Target, the nitrite reductase small subunit NirD from Mumia: MATSSGVATWVKVCDAGELVVGIGVSALIRGKQVALFKTDERSLRAVGNRDPYAGTQTMARGLVVQRDGHTLLAAPAGRELFDLETGQCVDDPMTRVPTYPVRVVNGFVEVCITTRG

Starting design, a 78-residue minibinder: EEKEFIEILRQASLKGFSEEEIEVIKAFGKFLSRKFGEENVDVIFLPDGVRFNVGDYVIDIRMKNGEVVFSIRRRERR

The predicted pose of the binder on its target:
Amino acid sequence: MATSSGVATWVKVCDAGELVVGIGVSALIRGKQVALFKTDERSLRAVGNRDPYAGTQTMARGLVVQRDGHTLLAAPAGRELFDLETGQCVDDPMTRVPTYPVRVVNGFVEVCITTRG
Amino acid sequence: EEKEFIEILRQASLKGFSEEEIEVIKAFGKFLSRKFGEENVDVIFLPDGVRFNVGDYVIDIRMKNGEVVFSIRRRERR
Repeated sequence: MATSSGVATWVKVCDAGELVVGIGVSALIRGKQVALFKTDERSLRAVGNRDPYAGTQTMARGLVVQRDGHTLLAAPAGRELFDLETGQCVDDPMTRVPTYPVRVVNGFVEVCITTRG
Repeated sequence: EEKEFIEILRQASLKGFSEEEIEVIKAFGKFLSRKFGEENVDVIFLPDGVRFNVGDYVIDIRMKNGEVVFSIRRRERR
């Protein structure tokens, strides 16, 4: 069924130069609330903005932490650590936030959002 | 849905904007959502402002040198 997989769309969000390393950007794109991070000079990550523990749309306010080769996000309310590559909570393998592909095309940051077909 | 759109506007931290300016921005976002449908309005909270993507238009409200700068442009394609 074509509708079971949805349609992937690359959505232009901002200029790459508008992002600051370590400072999150929140966005509502195609109905999805996304927290977008520049994690170092060449790396971008996007996760769902909902803090699954606090229930608030606040992950963009989290702190990016580099630890043991992993890029983590400390949730702003409870300090829970999430792996920005996988979305998995470090201390709770049953909890995960969604992740979204991110790319730079012609100087613009695009985030891939899957919508219903 | 309308609930998510209102929630992100409520939680926005528009650094450098006055409370009155923030309320105008929120009202503008609600107007766009009502006029065009919430799912047809993208909102991006940038470090110095907010961007609304509506159809082929990009609407920026930015803080520049202590002043609010409003711009609207048609999204350029190829």

The site centered on the target strand running from V25 to I29. The binder's first strand paired with it through backbone hydrogen bonds, from binder V43 to target L28 and from binder F45 to target S26. The binder's first helix lay against target A27, L28, Q33 and Q57. Salt bridges joined binder D42 to target R30, and binder R51 and R62 to target E18.

None of these binders was made or assayed; all structures and binding effects were computed.

## Mutant 1: E4L

E4L, applied to the starting design, yielded a binder predicted to be equivalent to it. In the first helix, the glutamate had formed a backbone hydrogen bond with target Q33, whereas leucine rested against target L28 and Q33. The trade of a polar contact for a nonpolar one appeared to be even, and the start remained the running best.

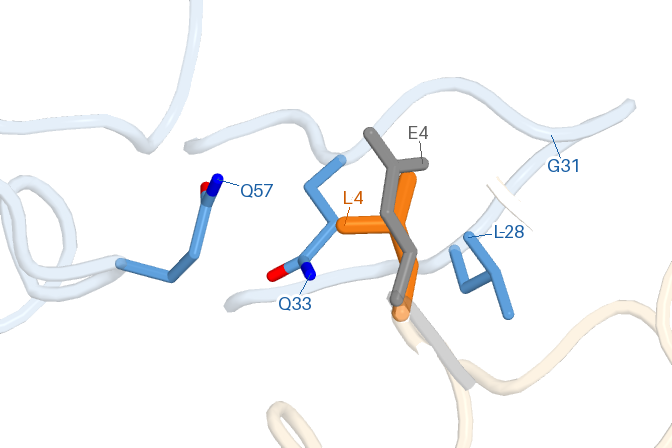
E4L with target L28, G31, Q33 and Q57, showing the old side chain in gray, the new one in orange and target residues in blue. Dashes in these pictures mark polar contacts in a single prediction; the text follows the consensus of the predictions, so the two can differ.

## Mutant 2: R62V

R62V was expected to leave binding as it was. The arginine, on the binder's third strand, had formed a salt bridge with target E18, and valine made no lasting contact. That bridge seemed dispensable, perhaps because binder R51 also paired with E18. The substitution was not kept.

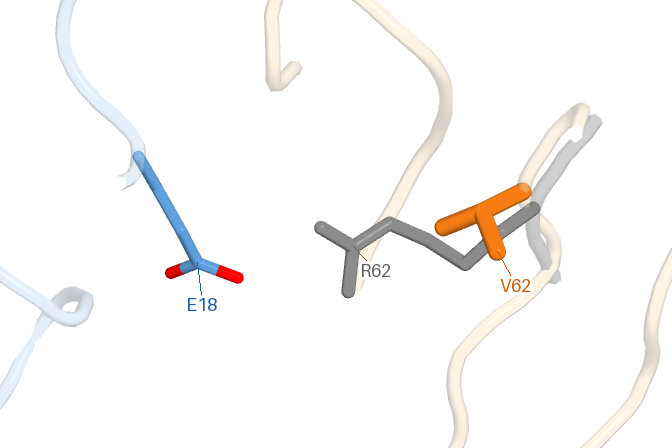
R62V with target E18.

## Mutant 3: F45H

Introduced into the running best, F45H produced a predicted loss in binding. The phenylalanine's backbone had paired with target S26, but the mutant could not be placed reliably on the target, so its contacts were unknown. Histidine offers the same backbone groups, which suggested that the larger, more hydrophobic ring helped hold the first strand in position. F45 stayed.

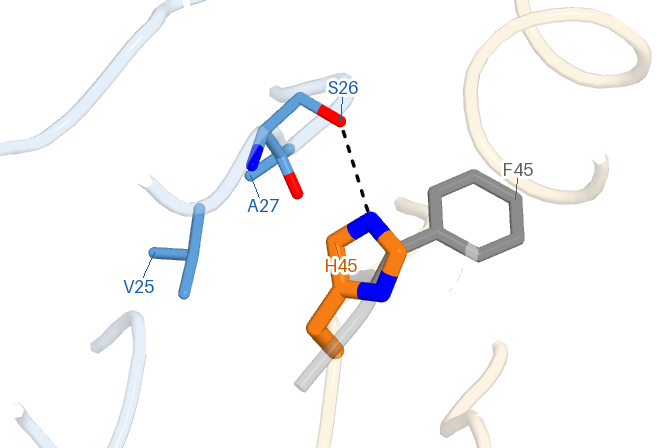
F45H with target V25, S26 and A27.

## Mutant 4: I8L

Consider I8L, which tended to leave modelled binding alone. Isoleucine in the first helix had touched target A27, L28 and Q33, and leucine retained L28 and Q33. The side chains match in size and differ in branching, so the exact hydrophobic shape seemed to matter little. The running best was unchanged.

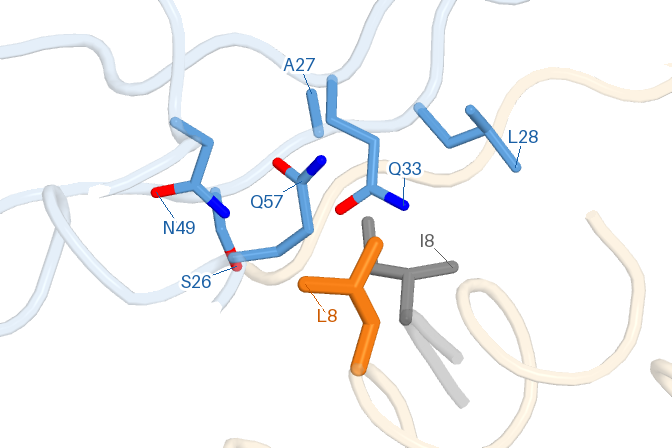
I8L with target S26, A27, L28, Q33, N49 and Q57.

## Mutant 5: P47I

All told, the P47I variant was predicted to bind the target no differently. The proline, in the loop after the first strand, had only grazed target E18 and V25. Isoleucine settled against target V20 and I23, but this added hydrophobic contact brought no evident benefit, and it was not carried forward.

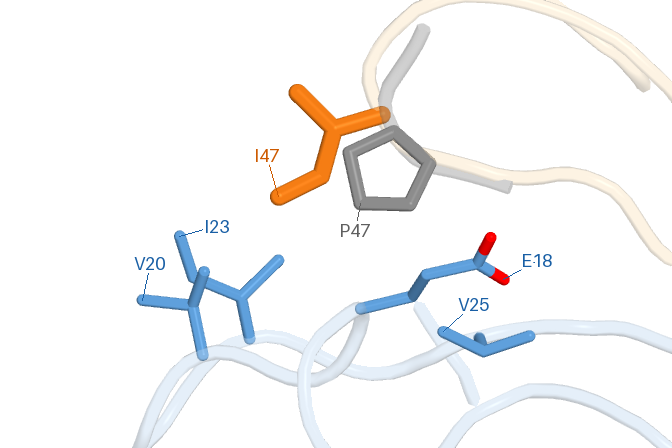
P47I with target E18, V20, I23 and V25.

## Mutant 6: V43M

The computed annotation for V43M was affinity-neutral. Methionine preserved the first strand's backbone hydrogen bond to target L28 and also laid its longer side chain against that residue. The backbone pairing, common to both versions, was probably what counted here. Valine was retained.

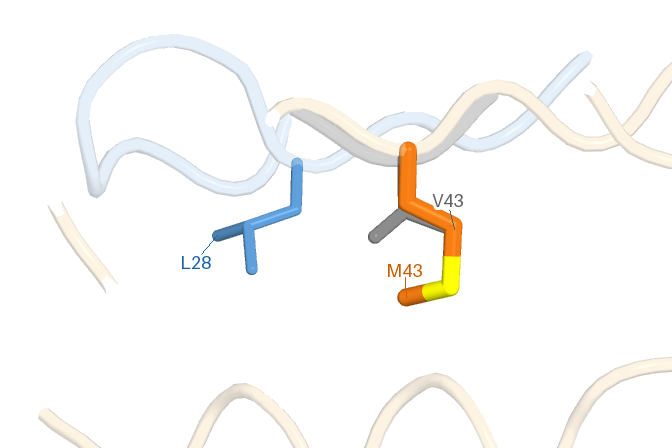
V43M with target L28.

## Mutant 7: L46E

L46E, applied to the running best, yielded what was predicted to be a looser binder. The leucine, at the end of the first strand, had brushed target C14 and E18, and the mutant had no dependable placement. A carboxylate near E18 could have been repelled, although no contacts were available to confirm this. The mutant was dropped.

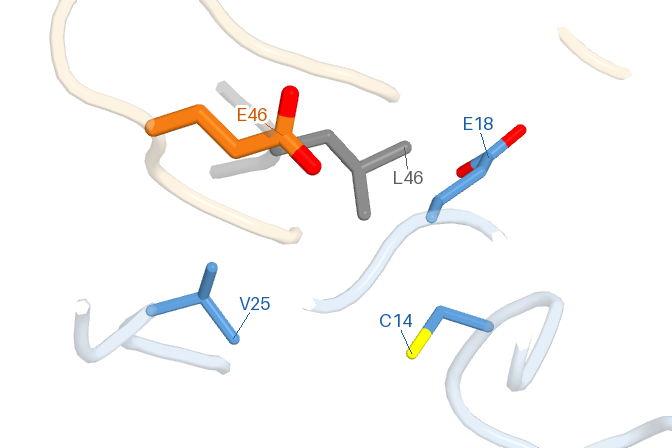
L46E with target C14, E18 and V25.

## Mutant 8: E7G

E7G was expected to leave binding unchanged. The glutamate in the first helix had leaned on target Q57, a contact that glycine gave up. Elsewhere, binder R75 no longer sat close to the likewise positive target R30. These effects may have canceled, or both may have been minor. E7 stayed in place.

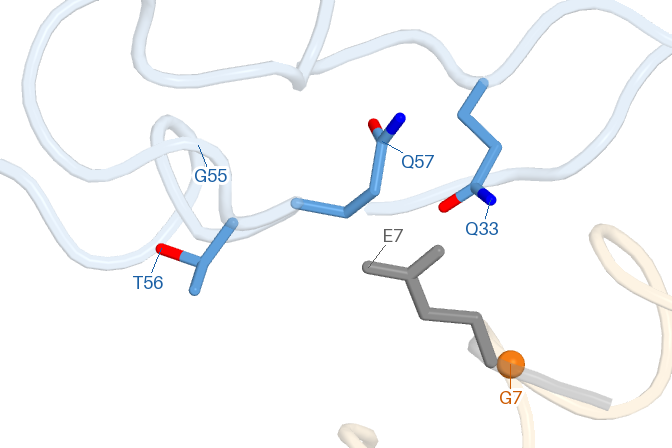
E7G with target Q33, G55, T56 and Q57.

## Mutant 9: L46F

Introduced into the running best, L46F produced a predicted gain in binding. Where leucine had only skimmed target C14 and E18, phenylalanine lay against target V25, and its broad ring plausibly covered this hydrophobic surface better.

The surrounding interface shifted too. Binder Q11 met target T56, binder I44 reached target V25, and binder N53 hydrogen-bonded to the backbone of target V13. Binder D42 lost its hydrogen bond to the backbone of target R30, and binder R75 was no longer near that arginine's like charge. The L46F mutant became the running best.

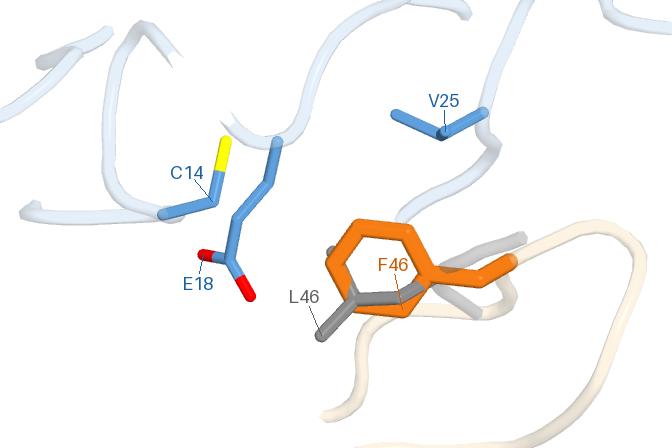
L46F with target C14, E18 and V25.

## Mutant 10: E1L

Next came E1L, which tended to leave predicted binding alone. Neither residue held a steady contact with the target from the binder's N-terminus. Changes elsewhere ran both ways: among them, binder D42 regained its hydrogen bond to the target R30 backbone, while binder I44 lost touch with target V25. The substitution was not adopted.

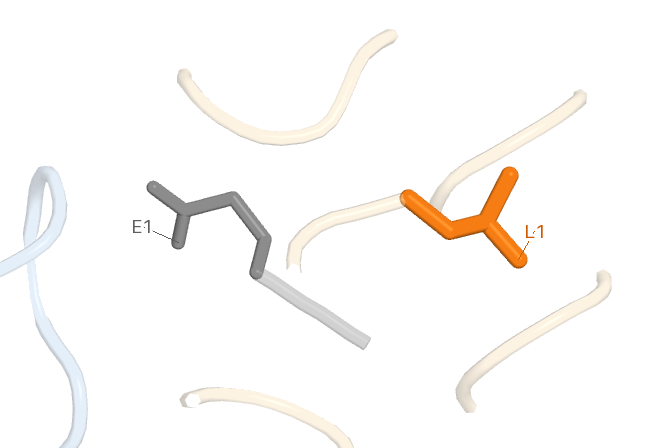
E1L, with the old binder laid onto the new pose and no target residue near enough to draw.

## Mutant 11: F46M

All told, the F46M variant was predicted to bind the target far more weakly. Methionine lay against target C14 and E18 in place of the ring's contact with V25. Binder R51 lost its salt bridge to target E18, binder Q11 left target T56, and binder I44 shifted from target V25 to A27. A flexible chain apparently could not support the arrangement that the rigid ring did, even with the hydrogen bond from binder D42 to target R30 restored. F46 was kept.

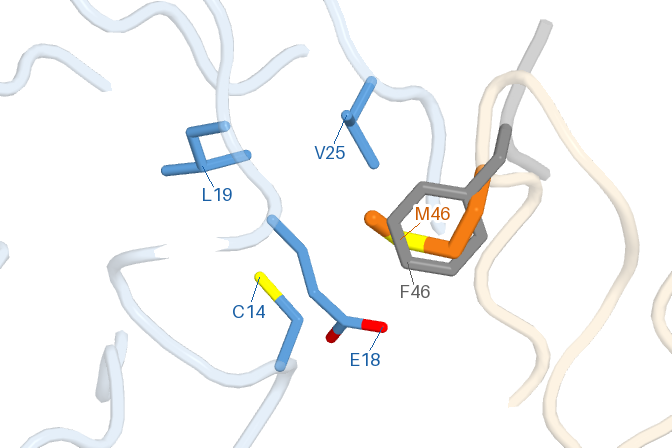
F46M with target C14, E18, L19 and V25.

## Mutant 12: I44F

The computed annotation for I44F was affinity-reducing. Isoleucine, in the middle of the paired strand, had contacted target V13 and V25, while phenylalanine contacted V13, A27 and I29. The hydrogen bond to the target V13 backbone passed from binder N53 to binder R51, and binder Q11 and R75 lost contact with target T56 and F108, respectively. The ring may have been too bulky for this central spot, unsettling the edges of the interface. I44 remained.

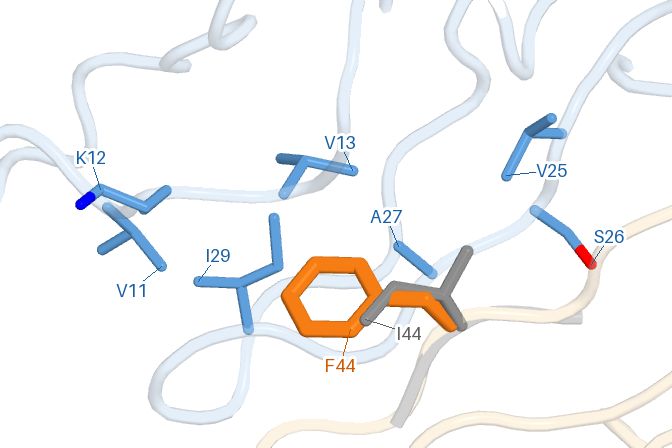
I44F with target residues including V13, V25, A27 and I29.

## Mutant 13: S13A

S13A yielded a binder modelled as equivalent to the running best. The serine, in the loop after the first helix, had made only glancing contact with target R61, and alanine made none that persisted. Binder D42 recovered its hydrogen bond to the target R30 backbone. The hydroxyl seemed to contribute little, and the running best stood.

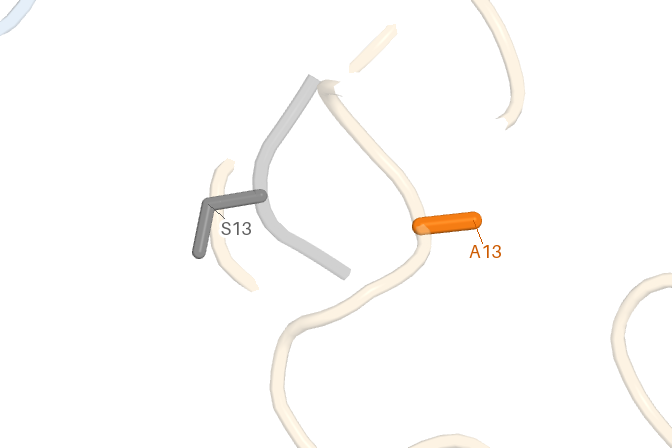
S13A, with the old binder superimposed on the new pose and no target residue within drawing range.

## Mutant 14: F46S

F46S was expected to weaken binding greatly. It removed the ring that had covered target V25, and the mutant's position on the target was too uncertain for contacts to be read. Small, polar serine offers almost no hydrophobic surface, and the result fit the view that this position favored a large aromatic group. Phenylalanine was retained.

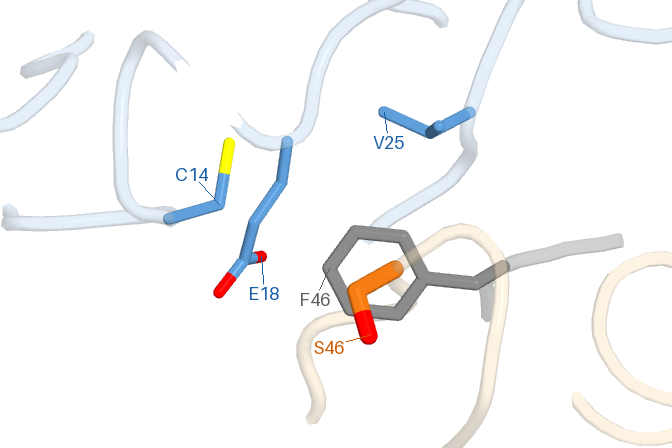
F46S with target C14, E18 and V25.

## Mutant 15: E4V

Introduced into the running best, E4V produced no net change in predicted binding. In this background the glutamate rested on target L28, and valine touched both L28 and Q33. Binder Q11 lost its contact with target T56, and binder R78 its backbone hydrogen bond with target N106. As with leucine earlier, a hydrophobic residue was tolerated here without advantage, and it was not kept.

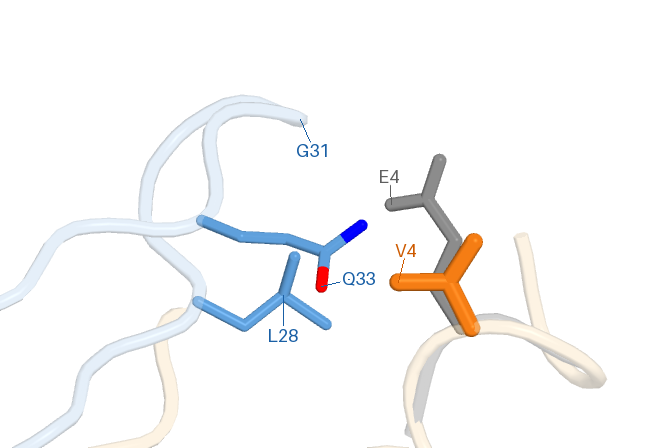
E4V with target L28, G31 and Q33.

## Mutant 16: N53I

Consider N53I, which tended to leave computed binding where it was. From the second strand, asparagine had hydrogen-bonded to the backbone of target K12 and V13. Isoleucine has no polar side-chain group and scarcely reached them. Binder R51 picked up a hydrogen bond to the V13 backbone, which may have compensated. N53 stayed.

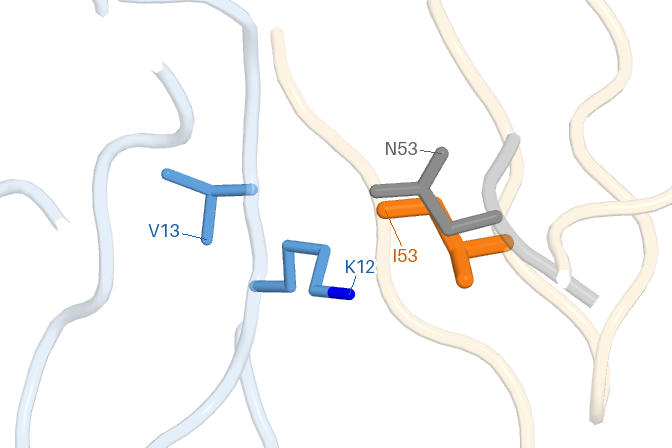
N53I with target K12 and V13.

## Mutant 17: D42W

Overall, the D42W variant was predicted to bind the target more weakly. The aspartate on the first strand had touched target I29 and formed a salt bridge with R30. Tryptophan kept I29, added target V11 and hydrogen-bonded to the backbone of target K12, but it could not pair with the arginine's charge. Binder N53 also lost its hydrogen bonds to target K12 and V13, as did binder R78 its bond to target N106. The polar losses probably outweighed the added surface, and D42 was kept.

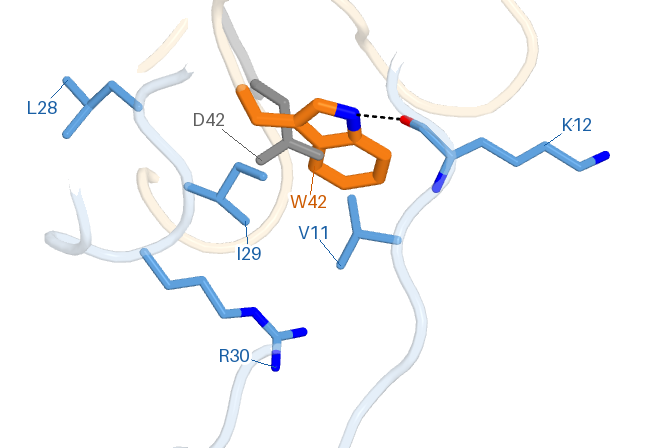
D42W with target V11, K12, L28, I29 and R30.

## Mutant 18: S33F

The computed annotation for S33F was affinity-enhancing. Neither serine nor phenylalanine, in the binder's second helix, made steady contact with the target. Binder I44 moved from target V25 to A27, and binder R78 lost its backbone hydrogen bond with target N106. These contacts did not explain the gain, though firmer packing within the binder was one possibility. S33F joined L46F in the running best.

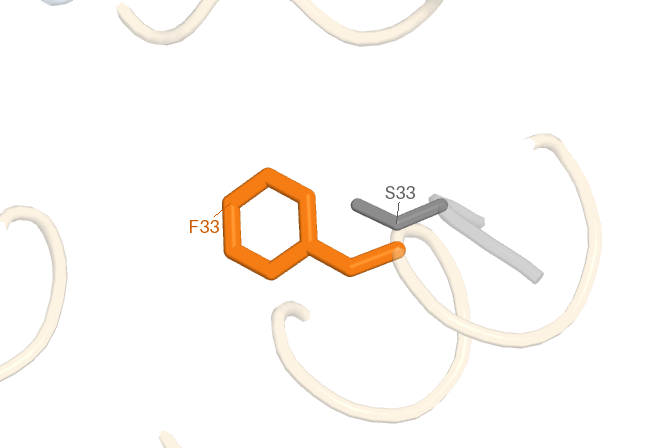
S33F, with no target residue close enough to be shown.

## Mutant 19: I8E

I8E, applied to the running best, yielded what was predicted to be a tighter binder. Isoleucine had rested against target L28 and Q33, whereas glutamate hydrogen-bonded to target S26. Binder F45 lost its packing against that serine but kept the backbone pairing. Since leucine had made no difference here in the starting background, the gain plausibly came from giving S26 a polar partner. I8E was carried forward.

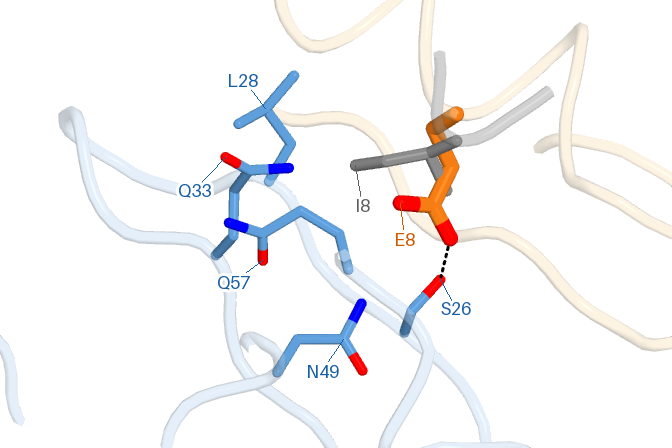
I8E with target S26, L28, Q33, N49 and Q57.

## The resulting design and the target's preferences

The best design overall: EEKEFIEELRQASLKGFSEEEIEVIKAFGKFLFRKFGEENVDVIFFPDGVRFNVGDYVIDIRMKNGEVVFSIRRRERR

It carried I8E, S33F and L46F, and was predicted to bind far better than the start, with a confidently modelled interface.

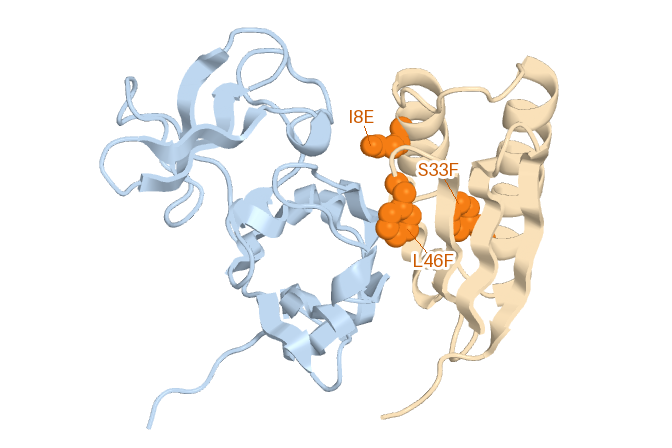
The whole final complex, with the target in pale blue, the binder in pale orange and the side chains changed by I8E, S33F and L46F as orange spheres.

The predictions favored an interface carried by the binder's first strand, with the backbones of V43 and F45 paired to target L28 and S26. Along that strand, they preferred aspartate at 42 for the charge of target R30, a branched aliphatic residue at 44 against target V13 and A27, and phenylalanine over histidine at 45. The strongest preference was at binder position 46, where phenylalanine finally covered target C14, E18 and V25 and outranked every other residue tried.

Around this core, the models favored glutamate at binder position 8 as a hydrogen-bond partner for target S26, and phenylalanine at binder position 33 for reasons that stayed unclear. Binder R51 supplied a positive charge opposite target E18. The substitutions tried at binder positions 1, 4, 7, 13, 43, 47, 53 and 62 made little predicted difference, even when they added hydrophobic contact. The predictions argued against bulky aromatics at 42 and 44, histidine at 45, and acidic, small polar or flexible side chains at 46.